Recognition of a putative HxlR family regulator by a helical minibinder

The target is a putative HxlR family transcriptional regulator from Actinomycetes, and the chain studied here may be a single domain of it.

Target sequence: MTTQERTRSTPGHSEVTDPALCPTRRLLDHLGTRWTALVVKILAAWPQPEMRYSDLRRSTVGISAKMLAQTLREMEQAGLVHRRVEPTTPPRVHYSLTSKGRSLEELLVTVRSWAQENMATA

Starting binder, 90 residues: SDEEDRELLREALRVAEELSERIAEAIRRGENKEEIIELYEDLLLHVALAVIYIKRRKKRGTATEEEIEEVNRAVRALAETSRALDRLLQ

Here is the predicted structure of the unmutated complex.
Amino acid sequence: MTTQERTRSTPGHSEVTDPALCPTRRLLDHLGTRWTALVVKILAAWPQPEMRYSDLRRSTVGISAKMLAQTLREMEQAGLVHRRVEPTTPPRVHYSLTSKGRSLEELLVTVRSWAQENMATA
Amino acid sequence: SDEEDRELLREALRVAEELSERIAEAIRRGENKEEIIELYEDLLLHVALAVIYIKRRKKRGTATEEEIEEVNRAVRALAETSRALDRLLQ
Repeated sequence: MTTQERTRSTPGHSEVTDPALCPTRRLLDHLGTRWTALVVKILAAWPQPEMRYSDLRRSTVGISAKMLAQTLREMEQAGLVHRRVEPTTPPRVHYSLTSKGRSLEELLVTVRSWAQENMATA
Repeated sequence: SDEEDRELLREALRVAEELSERIAEAIRRGENKEEIIELYEDLLLHVALAVIYIKRRKKRGTATEEEIEEVNRAVRALAETSRALDRLLQ
């Protein structure tokens, strides 16, 4: 693994660093299953009660369509999301968090905030 | 009370450790992925509870460095378990 020189954004070393270069941020990104945690976060932040699959796909940077579909299937089987099919041509698929899914989001936020405050180099 | 939070912290950490070991074993045995995800949800719950209780004790000034390190270990184990589960689900 080749590590390139970090770009300094200010003199005197502040805590403001590029998220892609912060080891603590990478650890925090793994504090749920990588894709489950991302999907939960996006659905929890979405301003409408449901999110169309196409919007979810657009919002999930770094995940393939195949992996997103698999993640959503497993989340549905685990009771974390509700899947609704609108019978258009082609069908539109919508996702929303269940109450269990919202509880999972709250747990993830709890652990992530602790890690950010107390585990600078994990 | 603070004594209750101390006991709840100990219990959450104990259960989290057992769940981490159980999940690692389940992955090695190739157990049902849905069951492994349920164990992971339980692990996340107990790590989050430990965080809640240690935060209360820190606010009171009664948390020990040993307790804080135990919580940090549990958070690291959760992250390691998450990576293992991500590999399993690919």

The site spans two segments of the target. One runs from L27 to R34 and includes a short loop with exposed backbone at G32. The other is a largely nonpolar helical face presenting L104, L107, L108, T110, V111, W114 and M119, with K100 nearby. The binder lays its second and third helices across both.

All structures and all gains or losses in binding described here come from computation, and none has been checked by experiment. Each candidate is made from the template, the best design up to that point.

1. A to T at position 48 in helix 2, with D to A at position 86 in helix 3, is predicted to diminish binding sharply. In the template, A48 rests against target L107, while D86 touches target T33 and hydrogen-bonds to the backbone of R34. The candidate has no reliable bound structure. Crowding by the branched threonine and loss of the hydrogen bond are both plausible causes.

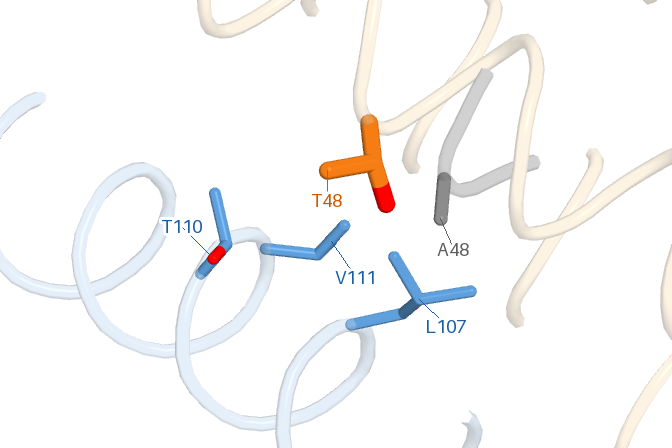
A to T at position 48 near target L107, T110 and V111, with the old side chain gray, the new one orange and target residues blue. The close-ups each come from a single predicted structure, whose polar contacts are dashed; only those that persist from model to model count as bonds in the text.

2. The calculation strongly disfavors E to I at position 41 combined with K to Y at position 55. These helix 2 mutations remove a salt bridge to target K100 and replace a flexible chain lying on target W114 with a rigid ring. No dependable binding geometry emerges, and the two effects cannot be separated.

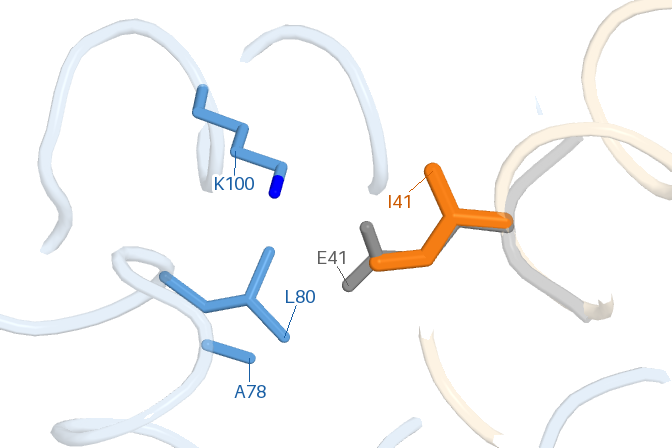
E to I at position 41, overlaid on the template pose near target A78, L80 and K100.

3. S to L at position 82 in helix 3 is predicted to destabilize the complex. Serine hydrogen-bonds to the target backbone at H30 and G32, whereas leucine leans on L31 and R34. Binder Y40 and D86 also lose their hydrogen bonds to the target backbone, suggesting that the larger side chain disturbs the fit along the whole loop.

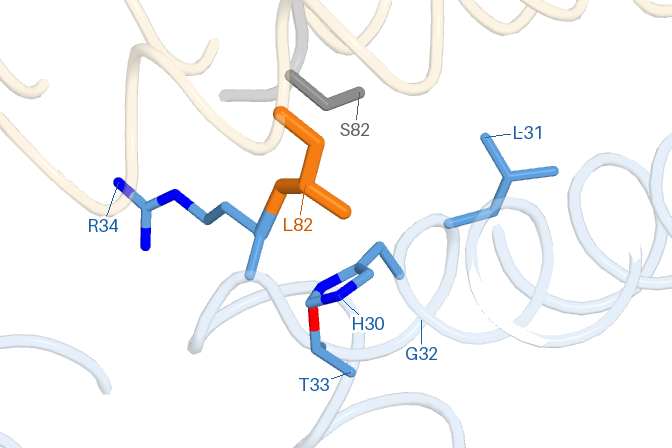
S to L at position 82, beside target H30 through R34.

4. D to V at position 86, with Q to W at position 90, is predicted to diminish binding. Valine touches target G32 but gives up aspartate's contacts with T33 and R34, including the backbone hydrogen bond. At the binder's terminus, glutamine only grazes target M67, and tryptophan finds no lasting partner. The cost probably lies at position 86, although neither mutation is tested alone.

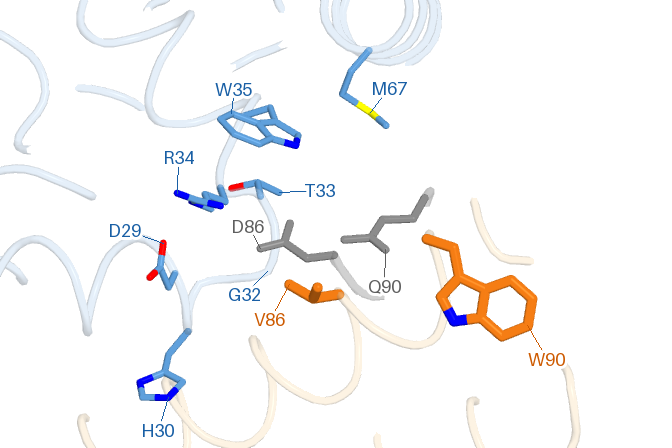
D to V at position 86 and Q to W at position 90, with target G32, T33, R34 and M67.

5. This candidate combines L to Q at position 44, A to V at 48, V to W at 51 and L to R at 89, and is heavily disfavored by the calculation. Its placement on the target is uncertain. In the template, L44 nestles among target L104, L107 and L108, where a polar amide would be poorly satisfied. Added bulk at positions 48 and 51 may compound the problem.

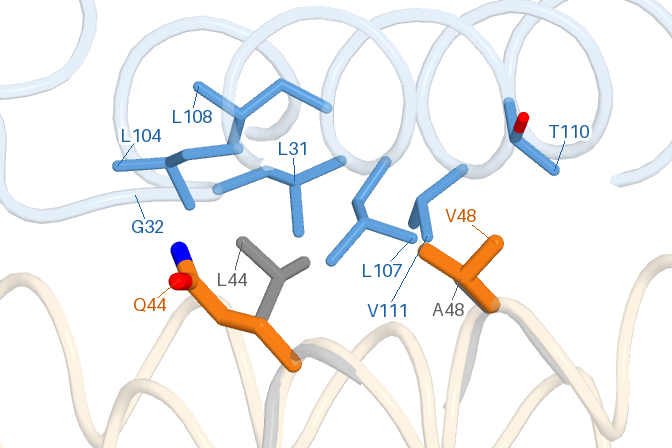
L to Q at position 44 and A to V at 48, overlaid on the template pose near target L104, L107, L108 and V111.

6. I to F at position 37 in helix 2, with R to L at position 76 in helix 3, is predicted to boost binding. Isoleucine has no steady partner, but phenylalanine reaches target A78 and L80. Arginine merely brushes target M119, while leucine settles against both M119 and L28. Each mutation appears to bury more nonpolar surface, and both pass into the new template.

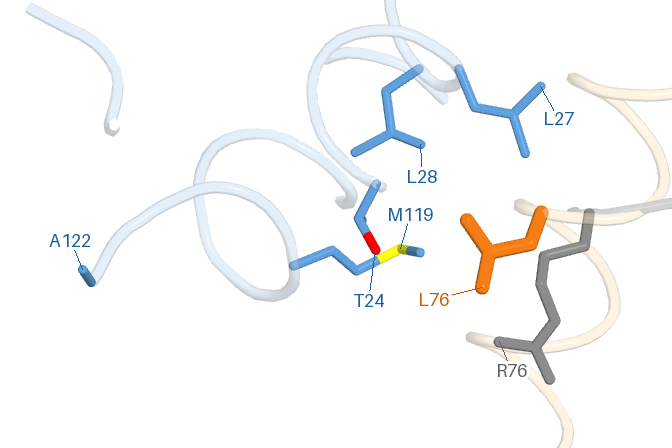
R to L at position 76, among target T24, L27, L28 and M119.

7. A large destabilization is predicted for L to R at position 44, V to I at 51, I to Y at 54 and L to F at 89. No credible complex is available to inspect. Arginine would put a charge among the target's L104, L107 and L108, making it the leading suspect, though tyrosine might also crowd target W114.

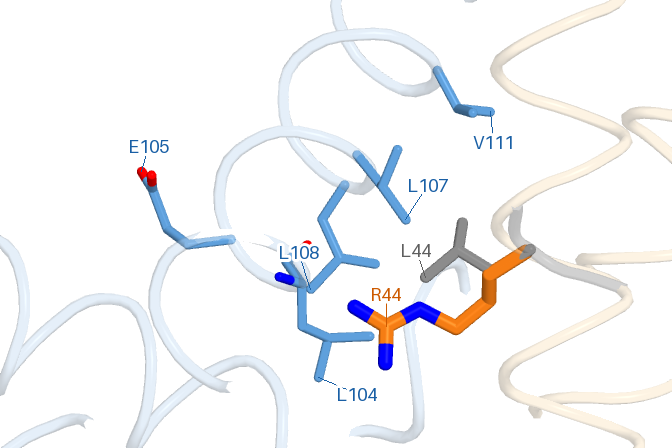
L to R at position 44, overlaid on the template pose near target L104, L107 and L108.

8. V to I at position 47, with R to H at position 83, leaves predicted binding about the same. Isoleucine keeps valine's contact with target V111, and histidine keeps arginine's with target H30. Elsewhere, binder E80 picks up target L27 while binder F37 lets go of target A78. The exchanges seem to balance, and neither mutation is retained.

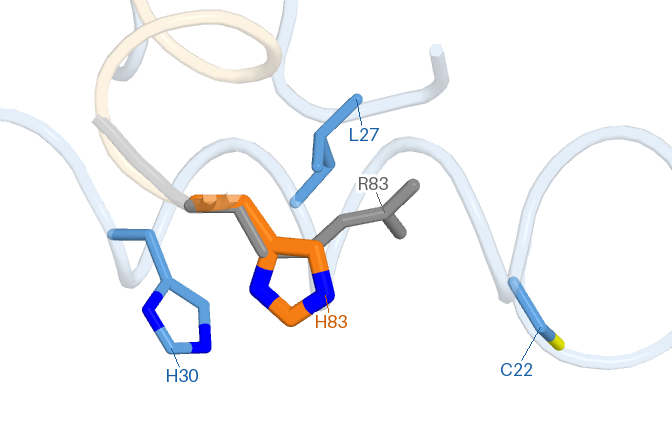
R to H at position 83, near target C22, L27 and H30.

9. The calculation favors the combination of E to Q at position 34, V to I at 51, R to M at 83 and L to M at 89. Glutamine rests on target Q77, which glutamate scarcely reaches. Isoleucine adds target V111 to valine's contacts with T110 and W114, consistent with better filling of a nonpolar space. M83 stays on target H30, and M89 only skims target Q70 and E74, without the earlier backbone hydrogen bond to Q70. No single mutation can be credited, and all four enter the template.

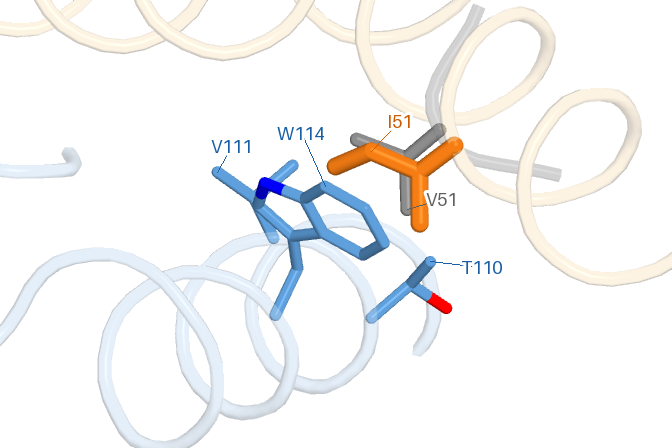
V to I at position 51, facing target T110, V111 and W114.

10. A to V at position 48, now on its own, is predicted to diminish binding. Valine touches the same target residues as alanine, L107 and T110, but binder L44 loses target L104 and binder L45 loses target L107. The branched side chain seems to wedge the helices apart, which would also fit the threonine in candidate 1.

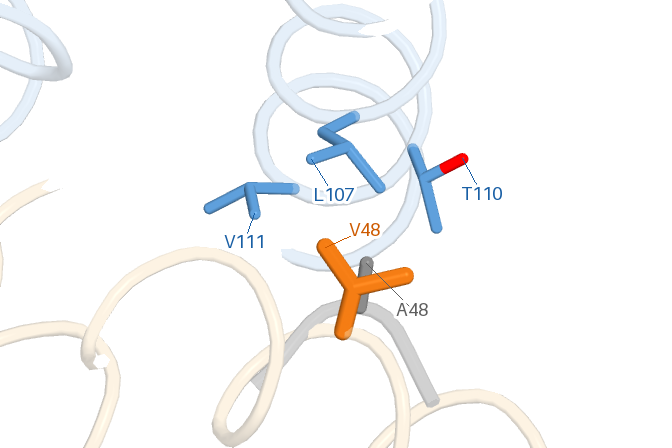
A to V at position 48, facing target L107, T110 and V111.

11. Y to R at position 40 in helix 2 is predicted to destabilize the complex severely. Tyrosine covers target G32 and T33 and hydrogen-bonds to the G32 backbone. Arginine still touches G32 but forms no such bond, and contacts rearrange elsewhere. A flat ring with a hydroxyl apparently suits this exposed backbone better than a flexible, charged chain.

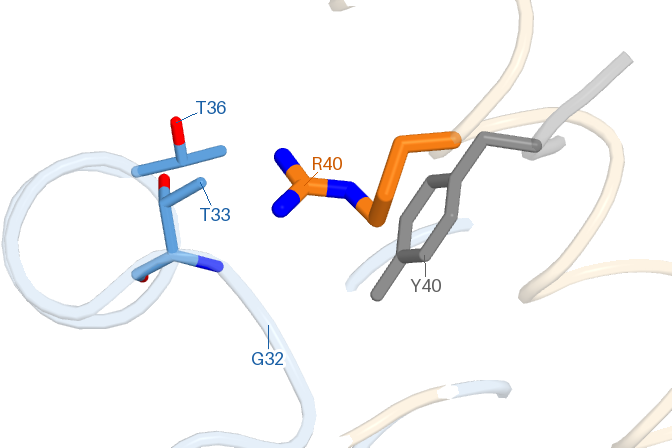
Y to R at position 40, near target G32, T33 and T36.

12. Together, L to H at position 44, A to V at 48, L to M at 76 and A to Y at 79 are predicted to diminish binding greatly. The binder shifts on the target, leaving H44 and V48 with only glancing contacts. M76 keeps just target M119, and Y79 meets target V111 instead of L27 and L31. Added polarity and bulk in the middle of the interface probably force the move.

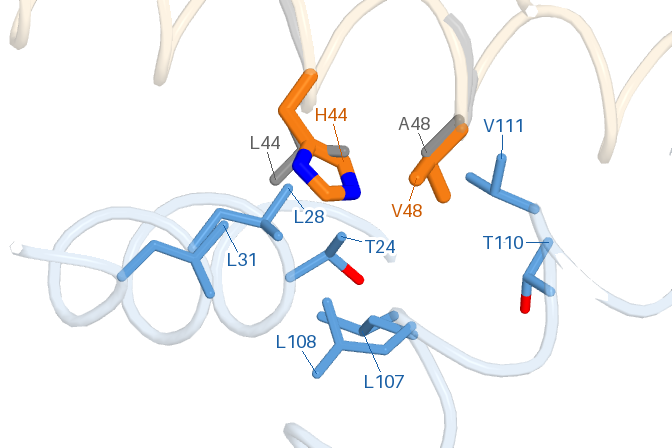
L to H at position 44 and A to V at 48, with the template binder overlaid on the new pose near target L28, L31, L107 and V111.

13. The set of E to L at position 41, L to V at 44, I to Y at 51 and L to F at 76 is strongly disfavored by the calculation. Without a trustworthy pose, the cause stays open. Valine may be too short to reach the target leucines that surround binder L44, and the new rings may overfill the spaces beside target W114 and L28.

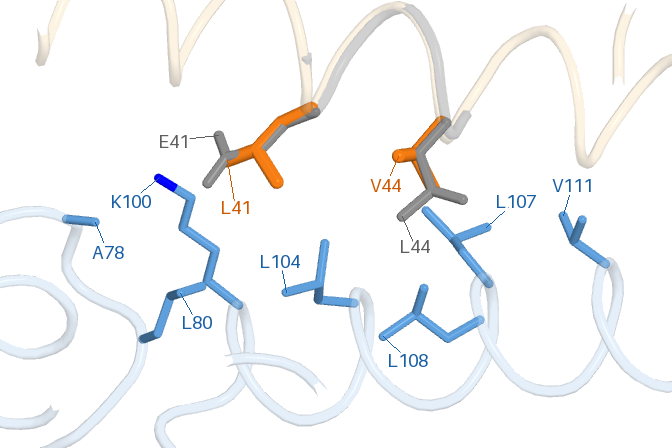
L to V at position 44 and E to L at 41, overlaid on the template pose near target L80, K100, L104 and L108.

14. F to P at position 37, with I to H at position 51, is predicted to destabilize the complex greatly. No well-defined bound arrangement is found. Proline removes the ring that meets target A78 and L80 and may distort helix 2, while histidine brings polar atoms toward target V111 and W114. Either could account for the loss.

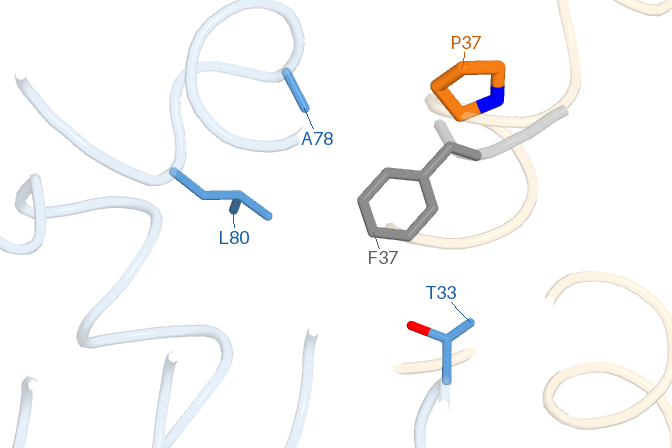
F to P at position 37, overlaid on the template pose near target T33, A78 and L80.

15. Predicted binding diminishes steeply with V to W at position 71 in helix 3. Valine is one of several binder residues enclosing target W114, and this mutation alone leaves the binder without a reliable pose. There is probably no room for a second indole ring.

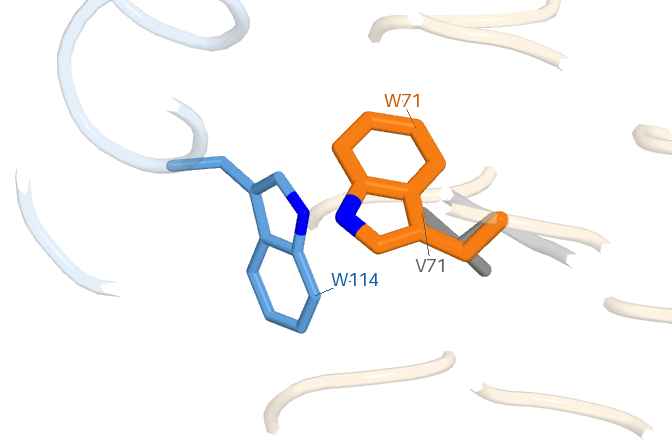
V to W at position 71, overlaid on the template pose beside target W114.

16. Q to E at position 34, with D to N at position 86, is disfavored by the calculation. The restored glutamate loses contact with target Q77, whereas asparagine preserves aspartate's contacts with target T33 and R34, hydrogen bond included. This points toward position 34, but removing a negative charge beside target R34 could matter too.

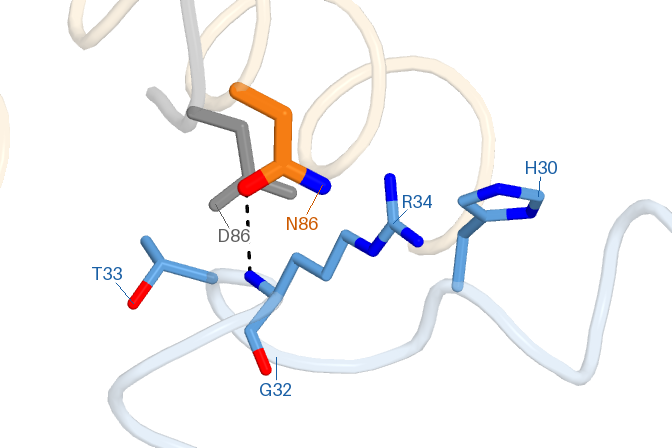
D to N at position 86, beside target H30, G32, T33 and R34.

17. E to L at position 41, by itself, is predicted to boost binding greatly. The salt bridge to target K100 gives way to nonpolar contacts with target L80 and L104. Binder Q34 also gains a hydrogen bond to the target E74 backbone, while binder S82 loses its bond to target G32. Joining two hydrophobic patches seems to be worth more than the ion pair, and this candidate becomes the template. In hindsight, the accompanying mutations likely explain candidate 13, and perhaps candidate 2.

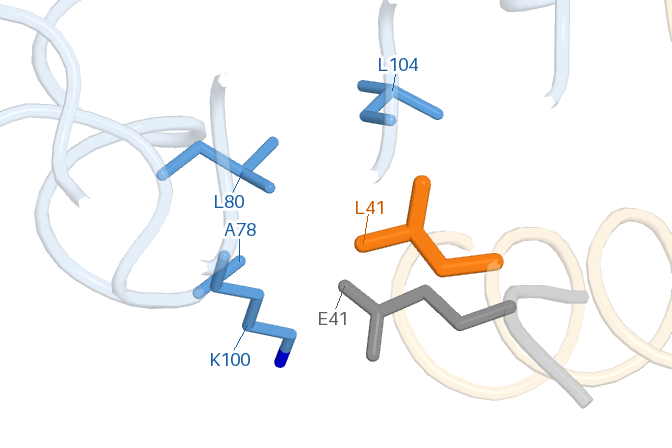
E to L at position 41, among target A78, L80, K100 and L104.

18. The combination of E to A at position 31, I to A at 54, T to S at 81 and R to E at 87 is predicted to destabilize the complex. Only position 54 has a steady target partner, W114, which alanine still touches but presumably covers less fully. Binder S82 and D86 also lose their hold on target H30, so indirect effects may contribute. The template is kept.

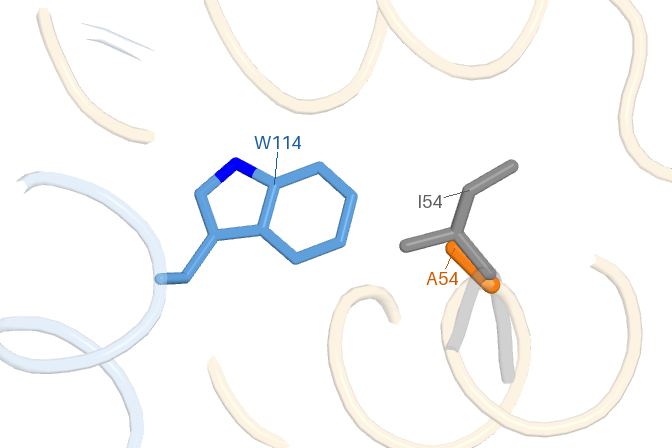
I to A at position 54, beside target W114.

19. F to I at position 37, a return to the starting residue, is predicted to diminish binding sharply. Phenylalanine spans target T33, T36, A78 and L80, while isoleucine makes only faint contact with E74 and A78. Binder L41 also loses target L80. This reversion isolates the value of the ring in the current template and suggests that F37 and L41 work as one cluster.

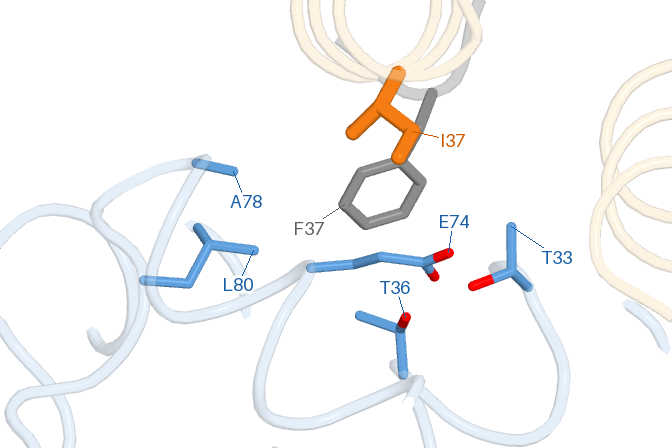
F to I at position 37, among target T33, T36, E74, A78 and L80.

The best design overall is candidate 17, which is predicted to bind far better than the starting design and has a confidently modelled interface. It carries F37 and L76 from candidate 6; Q34, I51, M83 and M89 from candidate 9; and its own L41.

Final sequence: SDEEDRELLREALRVAEELSERIAEAIRRGENKQEIFELYLDLLLHVALAIIYIKRRKKRGTATEEEIEEVNRAVLALAETSMALDRLMQ

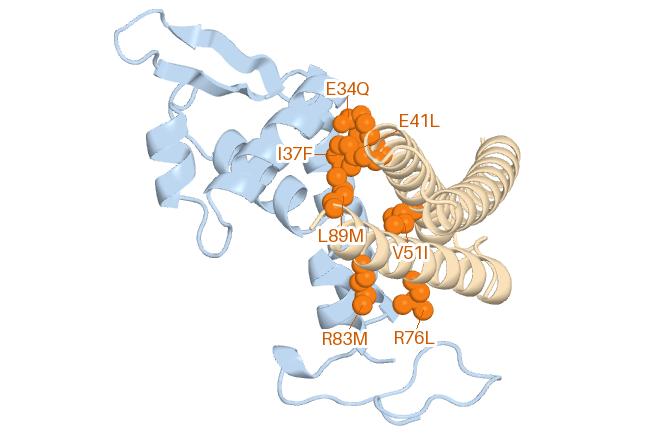
The final complex, with the target pale blue, the binder pale orange and side chains that differ from the start shown as orange spheres.

The predictions favor a binder with a continuous, closely fitted nonpolar stripe along helix 2. The clearest preferences are for phenylalanine at position 37 and leucine at 41, which together cover target A78, L80 and L104. Leucine at 44 and a small alanine at 48 continue the stripe along the target helix. Around target W114, the favored binder uses medium-sized aliphatic side chains at 51, 54 and 71. Leucine at 76 and glutamine at 34 also appear useful, though their support comes only from combined mutations.

Along target H30 to R34, the predictions favor side chains that can hydrogen-bond: tyrosine at binder position 40, a small serine at 82 and aspartate at 86. They disfavor extra bulk at 48, 71 or 82 and the loss of either ring at 37 or 40. Polar or charged residues at 44 and aromatic residues at 51 occur only in strongly disfavored combinations, so they are also best avoided. Added hydrophobic surface is predicted to help where it reaches an uncovered nonpolar patch of the target, provided it leaves the existing close fit intact.